The target is a two-component system response regulator from Planctomycetota.

Target sequence: MNSKKILIIDDEPDILWLTSLMLGKAGYEILTADSGRDVFEIIQNQKPDLLLIDLILPVIYGNWLCKQIKSSEEFKHIPIILFTAYHDIMTAEKAKSLGADGFITKPFEAKELIAKIDNILSESAAL

Starting nanobody, numbered sequentially along its chain: QVQLQESGGGLVQPGGSLRLSCAASGTISGLIYLGWYRQAPGKERELVASILRSGKTSYAESVEGRFTISRDNVKNTLYLQMNSLKPEDTAMYYCRDYYDGSWGQGTQVTVSS

Backbone model:
Amino acid sequence: MNSKKILIIDDEPDILWLTSLMLGKAGYEILTADSGRDVFEIIQNQKPDLLLIDLILPVIYGNWLCKQIKSSEEFKHIPIILFTAYHDIMTAEKAKSLGADGFITKPFEAKELIAKIDNILSESAAL
Amino acid sequence: QVQLQESGGGLVQPGGSLRLSCAASGTISGLIYLGWYRQAPGKERELVASILRSGKTSYAESVEGRFTISRDNVKNTLYLQMNSLKPEDTAMYYCRDYYDGSWGQGTQVTVSS
Repeated sequence: MNSKKILIIDDEPDILWLTSLMLGKAGYEILTADSGRDVFEIIQNQKPDLLLIDLILPVIYGNWLCKQIKSSEEFKHIPIILFTAYHDIMTAEKAKSLGADGFITKPFEAKELIAKIDNILSESAAL
Repeated sequence: QVQLQESGGGLVQPGGSLRLSCAASGTISGLIYLGWYRQAPGKERELVASILRSGKTSYAESVEGRFTISRDNVKNTLYLQMNSLKPEDTAMYYCRDYYDGSWGQGTQVTVSS
């Protein structure tokens, strides 16, 4: 019952599948979206506890989506982790400037992903 | 749990080519996300290339244009074609399955004149 709910937004089906397996095994409830198109509706209806947003999405870029969510009084409280490719210019400073609470580079290890999520969720609860 | 076995390393002259193979066996996990890493003596292990089951690839900047990662999903085998080899490519090369977190034992590549 009290499992945290993670929304994963990535247009790559293998990444959605892999991440769902990893986080599901860790005890999270998983929601997926393959684009940014319906994300606000999903957030409003399903109330995820954390978002994993791919930086590169079709139609709507992940950095734009992150900014829109963090500009919303209704949704800005939801922690966001950005997915980024190994060679991206993403840094902790850049991620923070977008309003993200962290980032994970691809390819990623299950332990790294789970630890990042746990830390961010614990920090949110401590407020 | 998946078991990974690398092969195809060896001694080669600068400018030469090698093709590495990594055979996967054991527990069927789908092999969704695979990668090649390398570690030179005294250096940290670094990512060389990665590939999804769909065939989508990513490369480290230092090898882009020279190395090609590929996979055979029927044989459960991962490949790394290395062209235009340089002395700085000398390292132990490892394959990895990101879901299972498994490493192979490695295969040595030595590029020297």

All structures and effects on binding described here are computed predictions, not measurements.

The first step, R53M+S58N in CDR2, gives a variant with higher predicted affinity than the starting design. M53 keeps the backbone hydrogen bond to target D14 but gives up arginine's salt bridge to that residue and its contact with target W17. Where S58 only grazed target H87, N58 rests against target Y86 and hydrogen-bonds to the backbone of target K106. Binder I28 also reaches W17, and binder S54 gains a hydrogen bond to target E12. The longer reach of the asparagine may help, but neither mutation can be credited alone. Both are carried forward, and this variant becomes the reference.

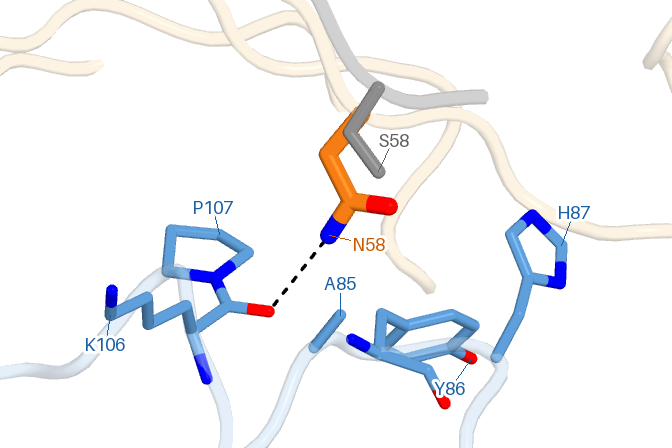
S58N near target Y86, H87 and K106, with the old side chain in gray, the new one in orange and target residues in blue. The close-ups each come from a single predicted structure, whose polar contacts are dashed; the text follows the consensus of the predictions, so the two can differ.

The binder bearing Y98->E in CDR3 is predicted to underperform the reference by a wide margin. Y98 lies against target P107, a favorable pairing of aromatic and proline rings. With glutamate, the binder can no longer be placed reliably. Trading the ring for a charge probably removes useful nonpolar contact, so tyrosine stays.

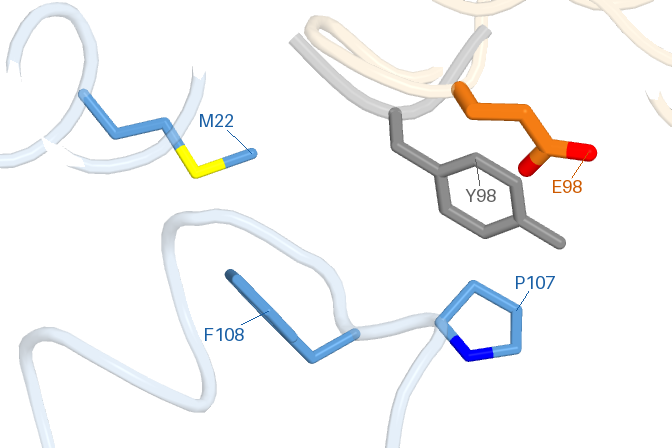
Y98->E with target M22, P107 and F108.

What is modeled next is K56->Y in CDR2, and it appears to impair binding severely. K56 only brushes target E12, yet the tyrosine variant has no dependable docking arrangement. So light a contact does not explain the loss, although a flexible positive side chain may suit this acidic neighborhood better than a bulky ring. Lysine is retained.

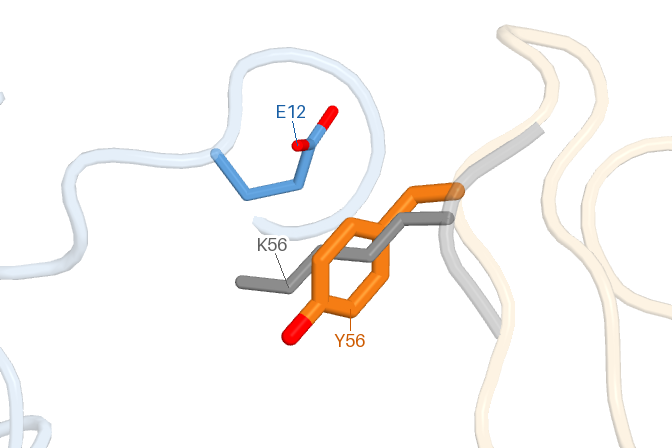
K56->Y beside target E12.

According to the prediction, S54->R in CDR2 makes the binder better at holding the target. Serine formed hydrogen bonds with target E12 and D14. Arginine gives up the E12 bond, keeps the backbone bond to D14, forms a salt bridge with D14 and lies along both it and target P13. Binder M53 also meets target W17. The likely benefit is a long side chain that supplies both surface contact and a complementary charge. R54 joins the reference.

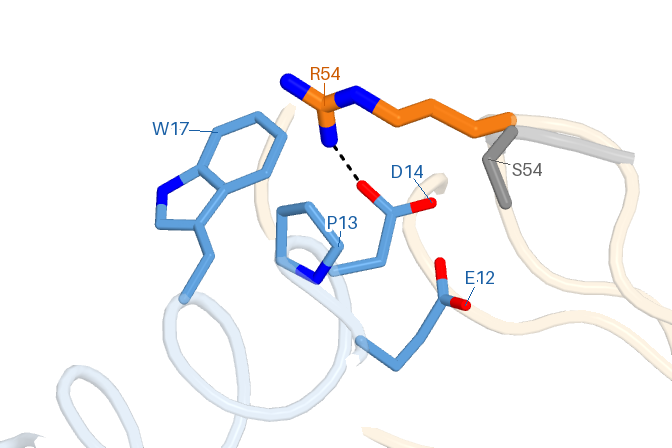
S54->R with target E12, P13, D14 and W17.

The binder is then changed by S29F+K56N, in CDR1 and CDR2, and a large impairment of binding is predicted. In the reference, S29 skims target L18 and L21, while K56 now rests against target E12. The variant yields no trustworthy complex. Phenylalanine may crowd the target helix, or the lysine may be missed, but the two effects cannot be separated. Neither mutation is kept.

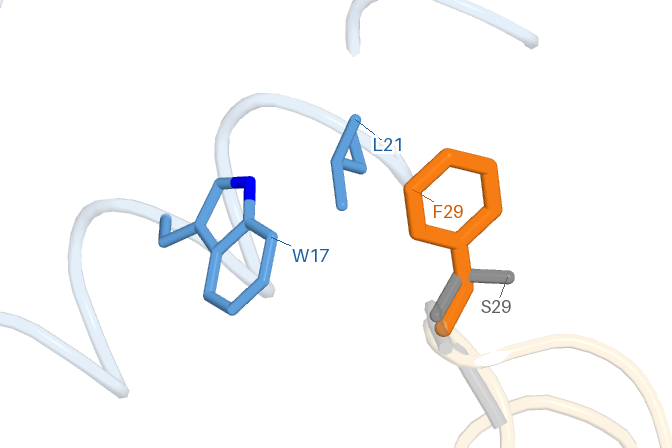
S29->F near target W17 and L21.

With Y59->L in CDR2, modeled binding holds steady. Tyrosine and leucine make the same backbone hydrogen bond to target H87. A bond of this kind need not depend on the side chain, which may be why the ring is dispensable. The reference keeps Y59.

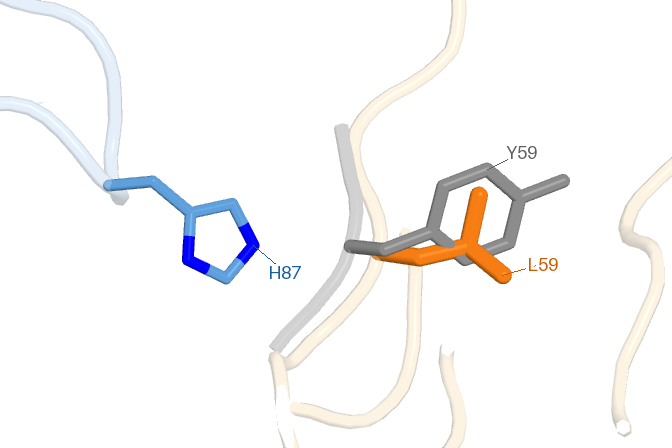
Y59->L beside target H87.

Variant Y99->R, in CDR3, has far lower predicted affinity than the reference. Y99 covers target L18, L21 and M22, a hydrophobic patch on a helix. With arginine, no convincing bound arrangement emerges. A charged group is probably a poor substitute for an aromatic face against these side chains, and the mutation is dropped.

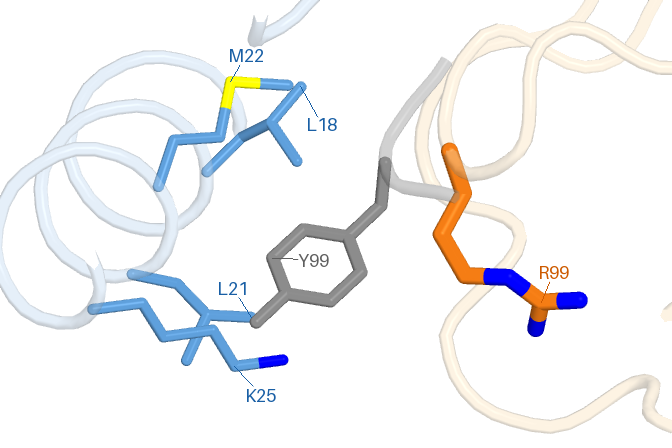
Y99->R with target L18, L21, M22 and K25.

The binder bearing I32->L in CDR1 falls far short of the reference in the prediction. Isoleucine touches target D14, W17 and L18, whereas leucine keeps only W17 and L18. Binder I28 and M53 also lose their contacts with W17. The two isomers are similarly hydrophobic, so shape is the likely issue: isoleucine branches nearer the backbone and may brace its neighbors against the helix. I32 remains.

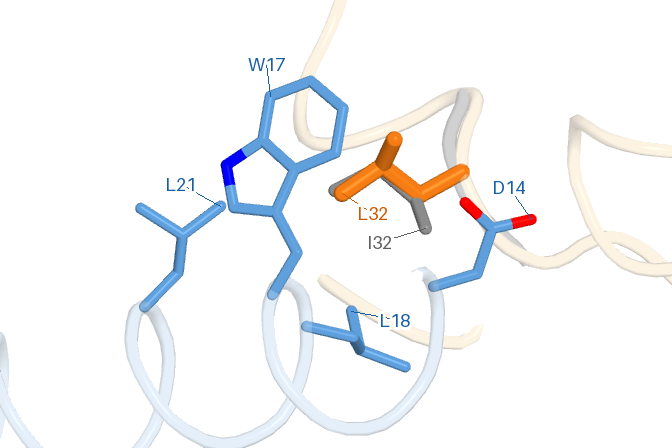
I32->L with target D14, W17, L18 and L21.

The next mutation modeled is R96->H in CDR3, which appears to enhance binding. Histidine stays in contact with target E109, replacing arginine's salt bridge with a hydrogen bond. Binder Y98 now also lies against target F108 and E109, and forms a backbone-to-backbone hydrogen bond with target A110. Meanwhile, binder I32 loses target D14 and binder M53 loses target W17. The shorter side chain plausibly lets CDR3 settle closer to the target, which would outweigh the lost charge pair. H96 enters the reference.

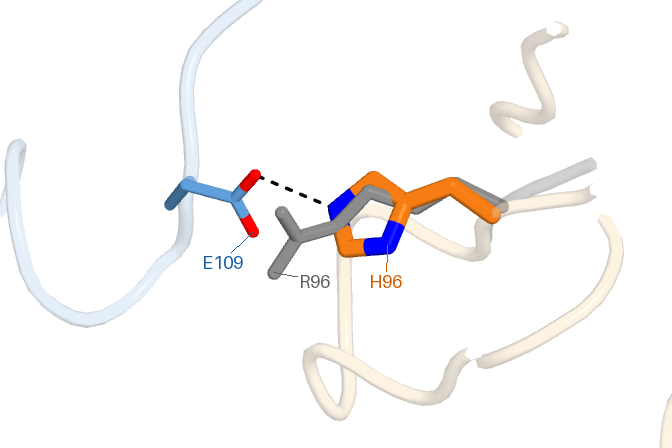
R96->H beside target E109.

By the prediction, L52F+M53R in CDR2 makes the binder much worse at holding the target. L52 contacts target E12, D14 and I15, but phenylalanine loses E12. R53 keeps the backbone bond to D14 and touches target W17 without recovering its original salt bridge. Binder I32 gains contact with D14 and binder K56 with E12. However, the hydrogen bonds from binder N58 to target K106 and from binder Y59 to target H87 disappear, as does the contact of binder Y98 with target F108. This spread suggests that the binder sits differently, though neither mutation can be singled out. Both are discarded.

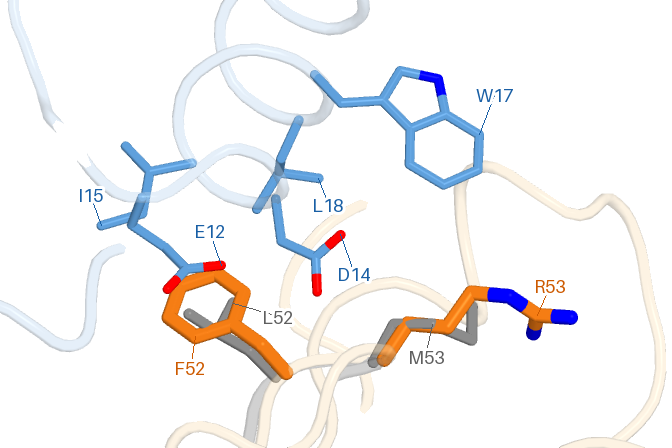
L52F+M53R with target E12, D14, I15, W17 and L18.

I32->L is now applied to the reference containing H96, and what follows is again a large predicted impairment. Here isoleucine contacts target W17 and L18, and leucine retains only W17. Binder Y33 gains contact with target F108 and binder K56 forms a salt bridge with target E12, but binder I28 once more parts from W17. That recurring loss supports the idea that isoleucine's shape helps position CDR1. I32 is kept.

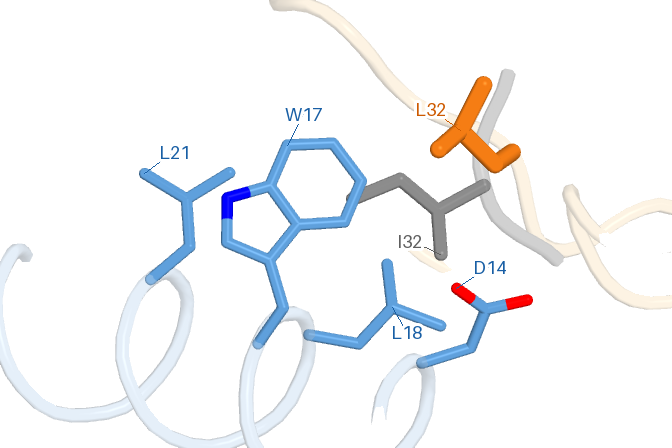
I32->L in the H96 background, with target D14, W17, L18 and L21.

With Y59->F, modeled binding stays about level. The backbone hydrogen bond to target H87 survives removal of the hydroxyl group, while binder N58 loses its bond to the backbone of target K106. Neither the hydroxyl nor that N58 bond seems essential here. The reference is unchanged.

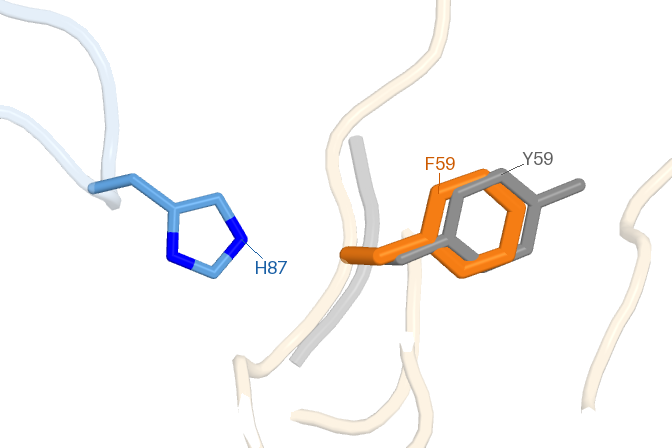
Y59->F beside target H87.

Variant R54->Y has lower predicted affinity than the reference. Tyrosine preserves the contact and backbone hydrogen bond with target D14, and binder M53 regains target W17, but the salt bridge to D14 is gone. Together with the earlier serine comparison, this suggests that positive charge matters more than bulk at position 54. Arginine stays.

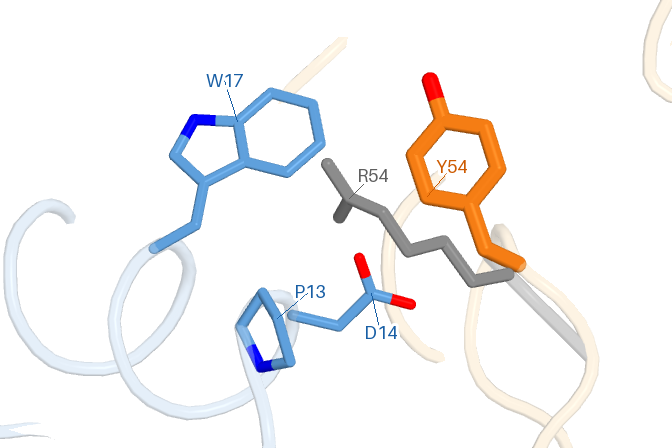
R54->Y with target P13, D14 and W17.

The binder bearing N58S+H96R, which restores two starting residues, is predicted to underperform the reference. S58 loses the hydrogen bond to target K106 and only grazes target Y86 and H87. R96 exchanges histidine's hydrogen bond for a salt bridge with target E109, while binder Y98 loses its contact with E109 and its backbone bond to target A110. Binder S50 also leaves target P107. In return, binder I32 touches target D14 and binder K56 pairs with target E12. The retreat of Y98 fits the earlier comparison at position 96, but the share due to position 58 is unresolved. N58 and H96 are retained.

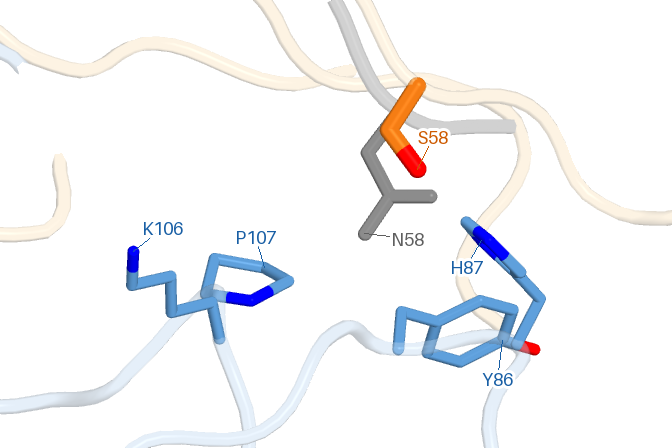
N58->S with target Y86, H87, K106 and P107.

When Y59->N is modeled, binding appears essentially unaffected. Asparagine loses the backbone hydrogen bond to target H87 and makes only glancing contact with target Y86. Since leucine and phenylalanine were also tolerated, the side chain seems to contribute little, and even the backbone bond appears optional. Y59 stays in the reference.

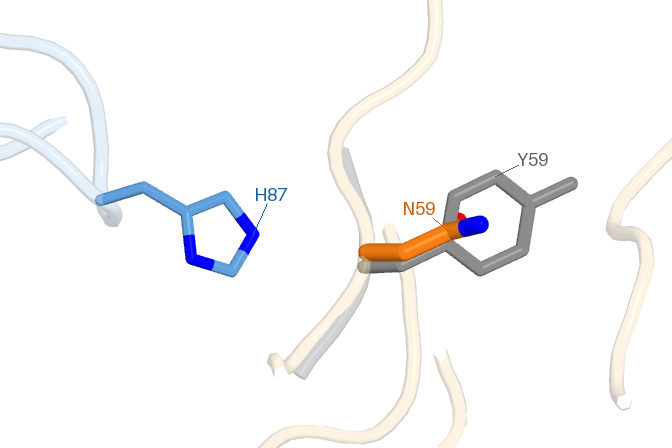
Y59->N beside target H87.

According to the prediction, Y99->W makes the binder worse at holding the target. Tryptophan covers target L18, L21 and M22 as tyrosine does, and extends to target K25, but binder H96 loses its close packing against target E109. The larger ring may suit the hydrophobic patch while displacing the rest of CDR3. The penalty is milder than with arginine, but tyrosine is kept.

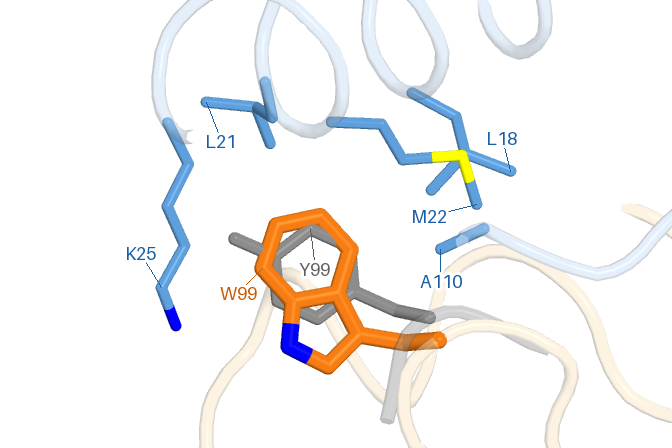
Y99->W with target L18, L21, M22, K25 and A110.

The best design overall carries R53M+S54R+S58N+R96H. It is predicted to bind far better than the starting nanobody, and its interface is modeled with confidence.

Final sequence: QVQLQESGGGLVQPGGSLRLSCAASGTISGLIYLGWYRQAPGKERELVASILMRGKTNYAESVEGRFTISRDNVKNTLYLQMNSLKPEDTAMYYCHDYYDGSWGQGTQVTVSS

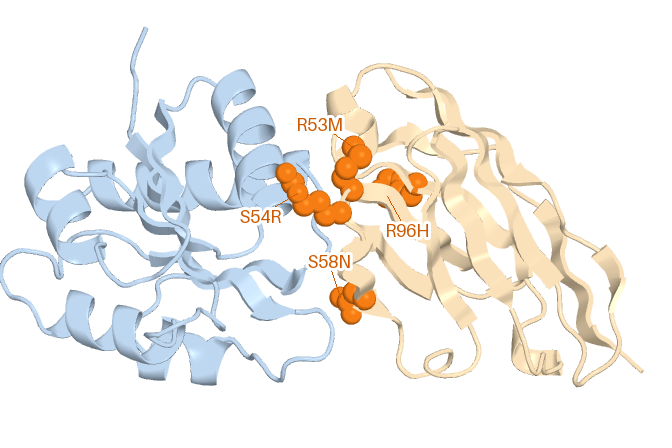
The final complex, with the target in pale blue, the binder in pale orange and side chains that differ from the start as orange spheres.

The predictions favor a binder that covers the target's hydrophobic helix face with closely fitted side chains. Isoleucine at binder position 32 suits target W17 and L18, supported by binder I28 and Y33, and tyrosine at 99 suits target L18, L21 and M22. At the acidic patch formed by target E12 and D14, they favor arginine at 54 and retention of lysine at 56, with binder L52 reaching target I15.

Along the target stretch from K106 to A110, the preferred arrangement has tyrosine at binder position 98 against target P107 and F108, and a compact histidine at 96 hydrogen-bonding to target E109. Binder M53 and N58 belong to the favored design, although their separate contributions are unknown, and position 59 tolerates varied side chains.

The predictions argue against glutamate at 98, arginine or the larger tryptophan at 99, leucine at 32, and tyrosine at 54 or 56, as well as the pairs S29F+K56N and L52F+M53R. They favor a salt bridge at target D14, but at target E109 they prefer a hydrogen bond that appears to let the neighboring CDR3 residues fit more closely.